Designing a minibinder against a YopX protein domain-containing protein

Target sequence: MYDRTITVFNRSGSEKNGFVWFPTIIDGVDLVVDKGAVMAKTGLSDADKANLHIRYISIEGRPLVEGKSYLLPKEWNAQTYEGKMLSITFNEGHDFFIEGEYPEEVIVEDESIYANGLLSYMKSKYDNVFKINTVGKYNLIPHFEIGGE

Starting binder sequence: DKKELIRKMSEILKELMETEPENLKEAYEKYKEFQKLEAKFYRYFKKKSDDIKARRVLRKLGNRLFYAIVRNDRKGISEVAKEFLKELEKLQ

Structure prediction before any mutation:
Amino acid sequence: MYDRTITVFNRSGSEKNGFVWFPTIIDGVDLVVDKGAVMAKTGLSDADKANLHIRYISIEGRPLVEGKSYLLPKEWNAQTYEGKMLSITFNEGHDFFIEGEYPEEVIVEDESIYANGLLSYMKSKYDNVFKINTVGKYNLIPHFEIGGE
Amino acid sequence: DKKELIRKMSEILKELMETEPENLKEAYEKYKEFQKLEAKFYRYFKKKSDDIKARRVLRKLGNRLFYAIVRNDRKGISEVAKEFLKELEKLQ
Repeated sequence: MYDRTITVFNRSGSEKNGFVWFPTIIDGVDLVVDKGAVMAKTGLSDADKANLHIRYISIEGRPLVEGKSYLLPKEWNAQTYEGKMLSITFNEGHDFFIEGEYPEEVIVEDESIYANGLLSYMKSKYDNVFKINTVGKYNLIPHFEIGGE
Repeated sequence: DKKELIRKMSEILKELMETEPENLKEAYEKYKEFQKLEAKFYRYFKKKSDDIKARRVLRKLGNRLFYAIVRNDRKGISEVAKEFLKELEKLQ
């Protein structure tokens, strides 16, 4: 059911130059969370998993999410600062999302204000914070399927 | 130049209100130009509470405008554009 809201954080930059995070709030997504807390008794990490479905619209062959152009991860990272604000990506192993709206809907230009980076901070503060680990794009029924942990 | 960005954004919103809707390509090209100005305009916003609220309002209006355009909803385009103009006037 496409009735949830999430915020995707797209990561730009490098360890050398510092990471900058570009948030995008996406309304009307389908989010299913599989709690793995039972497995923690065996000494395994809590492996909560998310299955996220995001619809997209194509205009003249260009896929859009929340009015932003979808770009492949390398293409997105090649954009200017303003180009990154106008676009969105889903970069496996780098980007993450949270359920809900990020209270400060602004670019996080200095993640060093968070002791261990933004993702670690978000996981320590909130439930339902997931690093993106798989991305599929489907054209017959236009949507993305995103797996997160 | 904040005032110049507001002026240019306002002109595009007025043009969208007057654009015949049967040409989706024309409306979408105006929307793309508007988005480029909007991105530059958002750089004037700080992490202060009032600025965050204003950005959130404008971002939601931008999404409503986008969906009105792709749905060919002329009444919706006009309504959202008028609302957007009012919000821009507050920020001058």

Every structure and every effect on binding described here was computed, so each is a plausible estimate rather than a measurement.

Trial 1. Once the binder acquired Y28F, Y31F and N63D, the complex was predicted to be far less stable, and it could not be modelled with confidence. Binder Y28 had rested on target I59 and L64, Y31 had grazed target G67, and N63 had hydrogen-bonded to target E66. An aspartate beside that glutamate may have been repelled, though the lost tyrosine hydroxyls could also have mattered. The starting binder remained the parent sequence, the best so far.

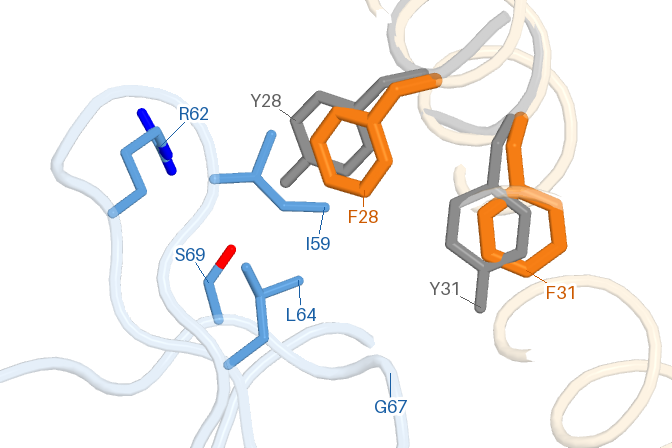
Y28F and Y31F laid onto the earlier pose near target I59, L64 and G67, with old side chains gray, new ones orange and target residues blue. Here and below, any dashes link polar atoms that lie close in one sampled model; the text counts only contacts that most of the models share.

Trial 2. R59L with N63T likely bound far more loosely than the parent sequence, by prediction. Binder R59 had hydrogen-bonded to the backbone of target E66, despite the like charge of target K68 nearby. Leucine cannot make that side-chain bond, but no reliable pose emerged to separate its effect from the threonine's. Both swaps were dropped.

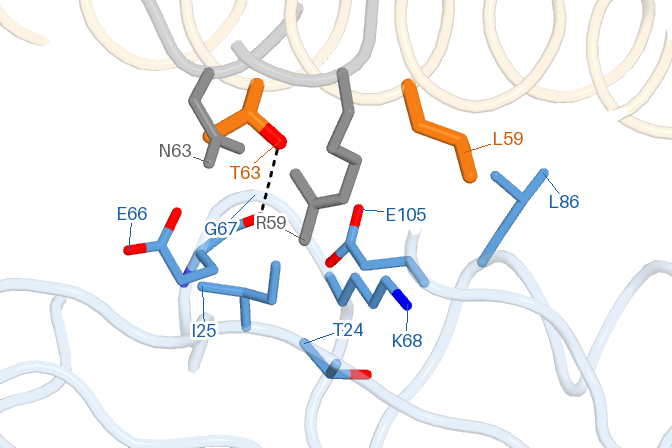
R59L and N63T near target E66, G67 and K68.

Trial 3. For the N63V variant, the modelled interface bound far better. Valine gave up the hydrogen bond to target E66 but still lay against that residue, and binder R59 gained contact with target K68. The site apparently favored a compact nonpolar side chain over a hydrogen-bonding one. This variant became the parent sequence.

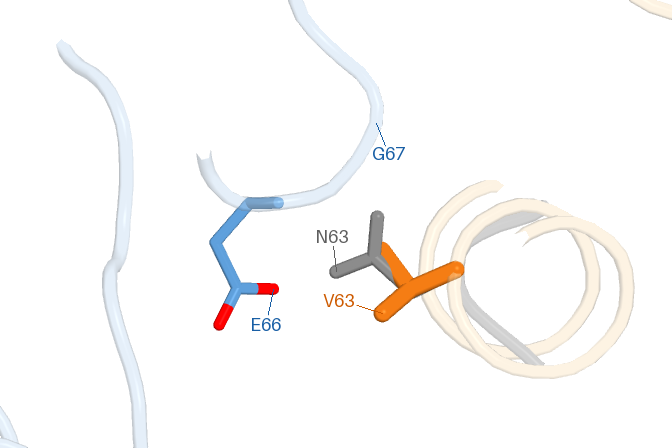
N63V beside target E66 and G67.

Trial 4. With R56Y, the binder appeared in prediction to hold the target far less tightly. Binder R56 had touched target I25 and formed a salt bridge with target E101, whereas the tyrosine met target G67 in a different pose. Losing the charge pair may have unseated the binder in this sequence context. The swap was not kept.

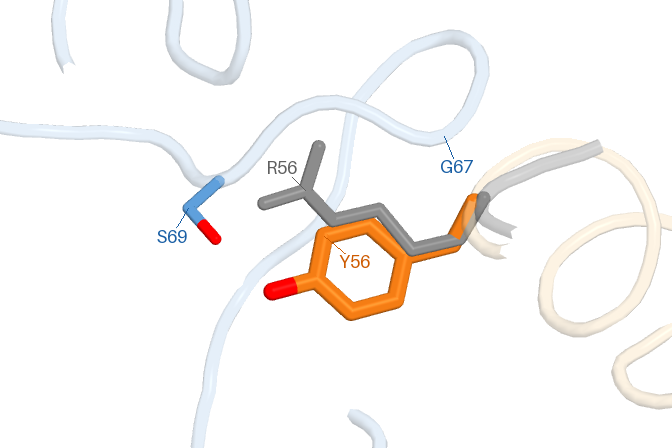
R56Y near target G67 and S69, with the earlier binder laid onto the variant's pose.

Trial 5. With Y28H, A39S and R59E, computed binding came out far weaker, with no dependable pose. The swaps put more polar groups where binder Y28 had met target I59 and L64 and where A39 had met target E82 and L86. They also placed an acid near target E66. Any of these could have hurt, and none was kept.

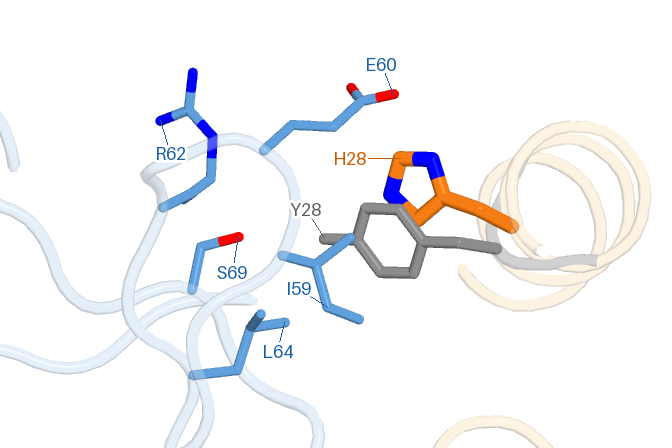
Y28H laid onto the earlier pose near target I59, E60 and L64.

Trial 6. Given K25R, R43F, R59N and V63H, the complex was expected to be far less stable. Binder K25 had only brushed target E60, but R43 had paired with target E82, and R59 and V63 had both engaged target E66. Histidine might have crowded the valine's site, although the pose was too uncertain to assign blame. The parent sequence stood.

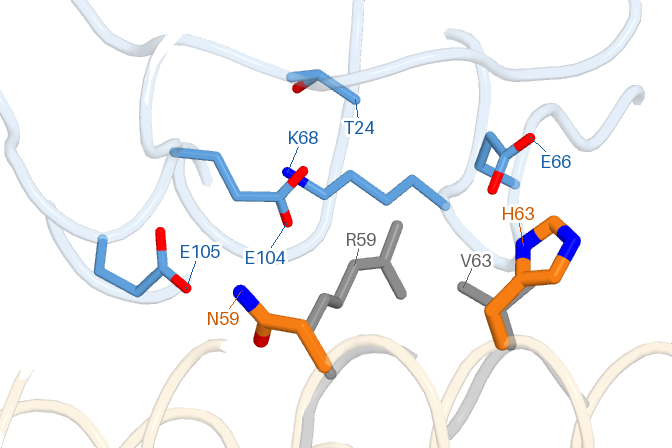
R59N and V63H laid onto the earlier pose near target E66, K68 and E105.

Trial 7. The variant with K36I, A39F, K47F and R59Y was predicted to bind far more loosely and was discarded. Binder K36 and A39 had lain by target L86, and K47 against target V106. Phenylalanine may have been too bulky for the alanine's place, but there was no trustworthy pose to check. As in the earlier losses involving R59, accompanying swaps obscured that arginine's role.

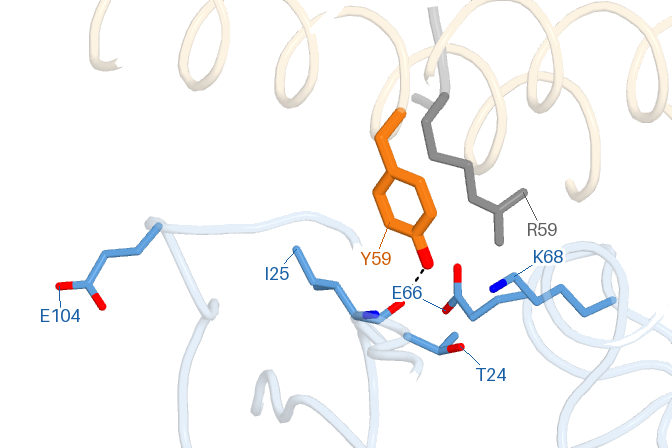
R59Y near target I25, E66 and K68.

Trial 8. For the K25E and V70E variant, the computed interface bound far worse and had no settled arrangement. Binder position 25 lay near target E60, and V70 had touched target I57. One new glutamate would therefore face another acid and the other a hydrocarbon, both plausible penalties. Neither swap was carried forward.

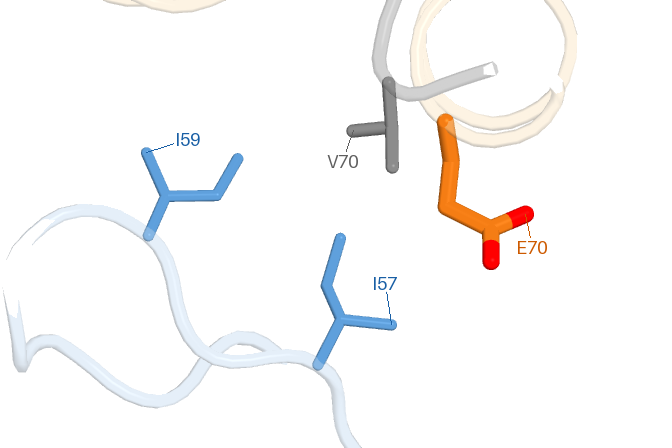
V70E near target I57 and I59.

Trial 9. With Q35H and R55E, the modelled binder seemed to grip far less tightly, and its placement was unclear. Binder Q35 and R55 had hydrogen-bonded to the backbone of target G67 and E105, respectively. Histidine may have lacked the glutamine's reach, while glutamate brought negative charge to an acidic loop. The parent sequence was retained.

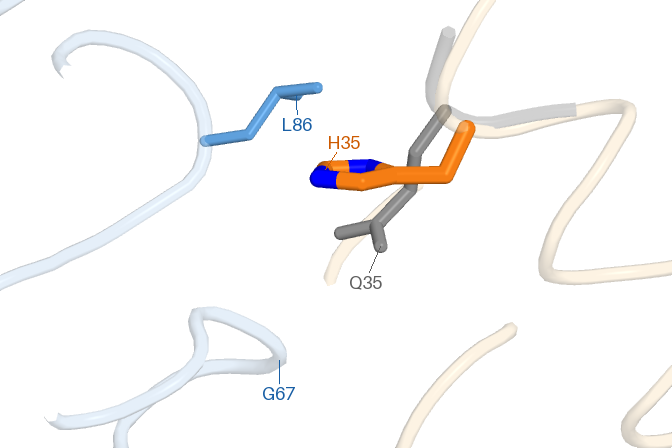
Q35H laid onto the earlier pose near target G67 and L86.

Trial 10. With K47R and Y67A, predicted binding came out far weaker. Binder R47 kept the contact with target V106 and added a hydrogen bond to target Y102. However, A67 lost the tyrosine's contact with target I57, and binder R55 lost its backbone bond to target E105. Removing the ring plausibly cost more than the new bond returned. Both swaps were rejected.

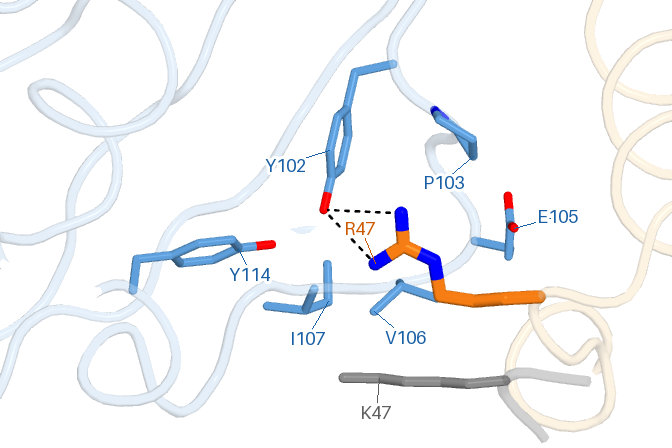
K47R near target Y102 and V106.

Trial 11. When the binder took on R43V and R55L, the complex was predicted to be more stable. Binder V43 still touched target Y81 but lacked the salt bridge to target E82, and L55 made no lasting contact. Meanwhile, binder Y42 and K46 gained hydrogen bonds to the backbone of target I107. Shorter side chains may have let the binder settle closer to that loop. The pair entered the parent sequence.

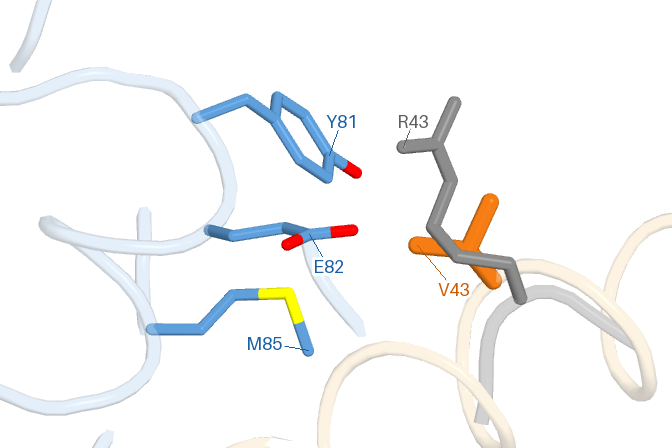
R43V beside target Y81, E82 and M85.

Trial 12. K25L, A39V, R56Y and K60R together gave a likely tighter binder in the model. Binder L25 stayed against target E60, while V39 touched target E82 as well as M85 and L86. Binder Y56 lost the salt bridges to target E101 and E105 but remained on I25 and E104. Binder R60 traded target E101 for salt bridges with D27 and E66, and K40 paired with target E82. These new links may explain why R56Y, harmful alone in trial 4, was now tolerated. All four swaps were carried forward.

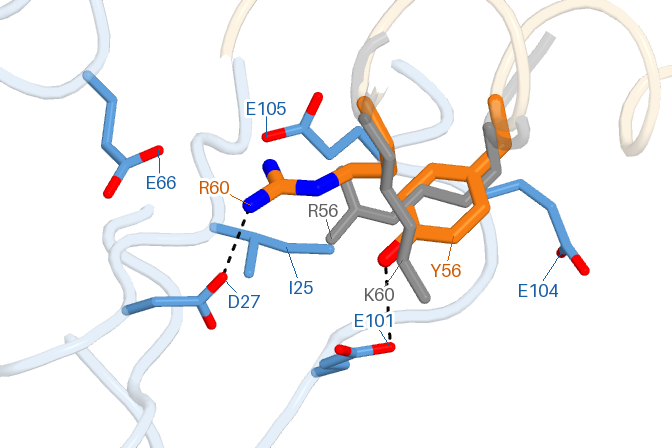
R56Y and K60R near target I25, D27, E66 and E101.

Trial 13. For the L25Y, V39I and Y56N variant, the predicted interface bound far worse. Binder Y25 still met target E60, but I39 lost target E82 and V43 lost target Y81. Binder N56 hydrogen-bonded to target E101 while leaving I25 and E104, and R60 switched from target E66 to E101. Extra bulk at 39 or reduced coverage at 56 could have been responsible. The parent sequence did not change.

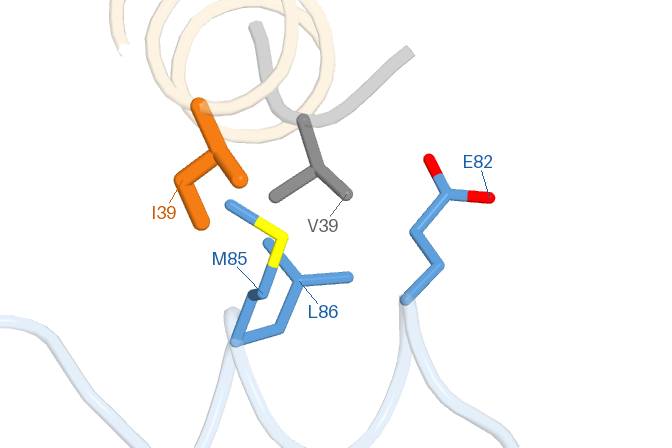
V39I beside target E82, M85 and L86.

Trial 14. With E29R, Y42I and A54I, the binder appeared to bind more tightly in the computed complex. Binder R29 turned a like-charge encounter with target E60 into a salt bridge. Binder I42 kept target M85 and exchanged I107 for V106, while I54 made no stable contact. Binder L55 also reached target V106 and K32 bonded to the backbone of target G67, although R59 lost its backbone bond to target E66. Better charge matching and nonpolar packing probably contributed, and all three swaps joined the parent sequence.

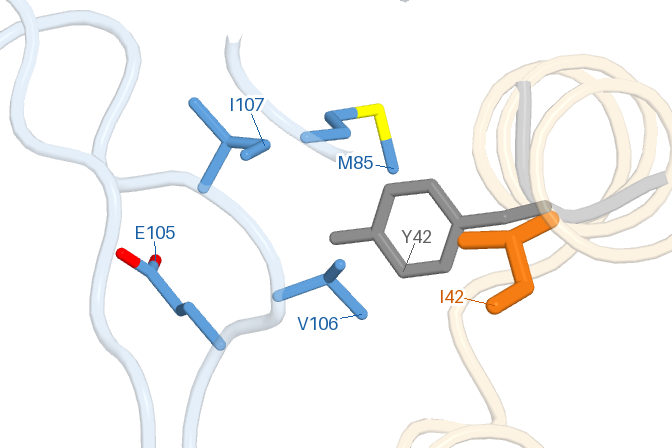
Y42I near target M85, V106 and I107.

Trial 15. With T19I, predicted binding came out about equal to that of the parent sequence. This binder loop position made no persistent target contact with either side chain. Binder I42 and L55 lost touch with target V106, and Y56 with target P103, for reasons the contacts left unexplained. The swap was not adopted.

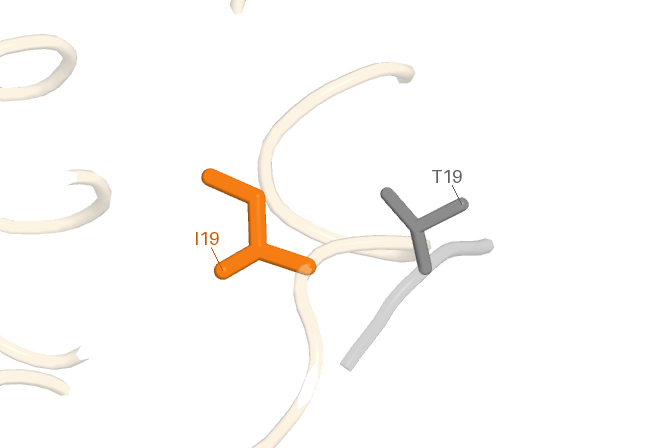
T19I, with no target residue close enough to draw.

Trial 16. After V80T, the complex was expected to be about as stable as before. Neither valine nor the similarly shaped threonine engaged the target from the binder's fourth helix, which likely explained the indifference. The parent sequence was kept.

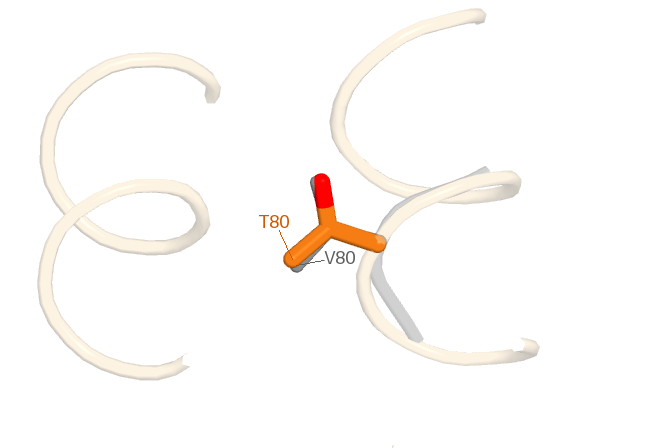
V80T, with no target residue close enough to draw.

The best design came from trial 14 and was predicted to bind far better than the start, with a confidently modelled interface. It carried K25L, E29R, A39V, Y42I, R43V, A54I, R55L, R56Y, K60R and N63V.

Final binder sequence: DKKELIRKMSEILKELMETEPENLLEAYRKYKEFQKLEVKFIVYFKKKSDDIKILYVLRRLGVRLFYAIVRNDRKGISEVAKEFLKELEKLQ

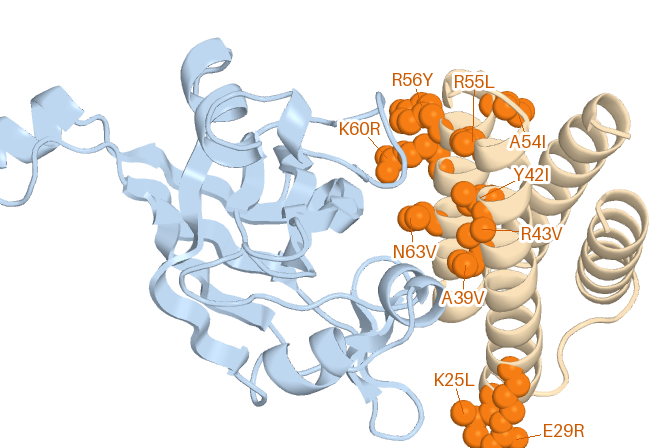
The final complex, with the target pale blue, the binder pale orange and side chains that differ from the start as orange spheres.

The predictions favored a binder that laid its second and third helices over the target's nonpolar patches and met the surrounding acids with positive charges. Modest nonpolar side chains suited binder 39, 42, 43 and 55, facing target Y81, M85, L86 and V106. Aromatic residues at binder 28, 56, 66 and 67 covered target I59, L64, I25 and E66, although Y56 was favored only alongside other swaps. Binder R29, K40, K46 and R60 paired with target E60, E82, E109 and D27, respectively, while K32 and Q35 bonded to the backbone of target G67. Valine at binder 63 was the only gain traced to a single swap.

The predictions argued against new acids facing this already acidic surface, side chains larger than valine at binder 39, and trimming binder Y67. Every variant replacing binder Y28, Q35 or R59 also fared far worse. These warnings all came from combined swaps, so they mark risks rather than established causes.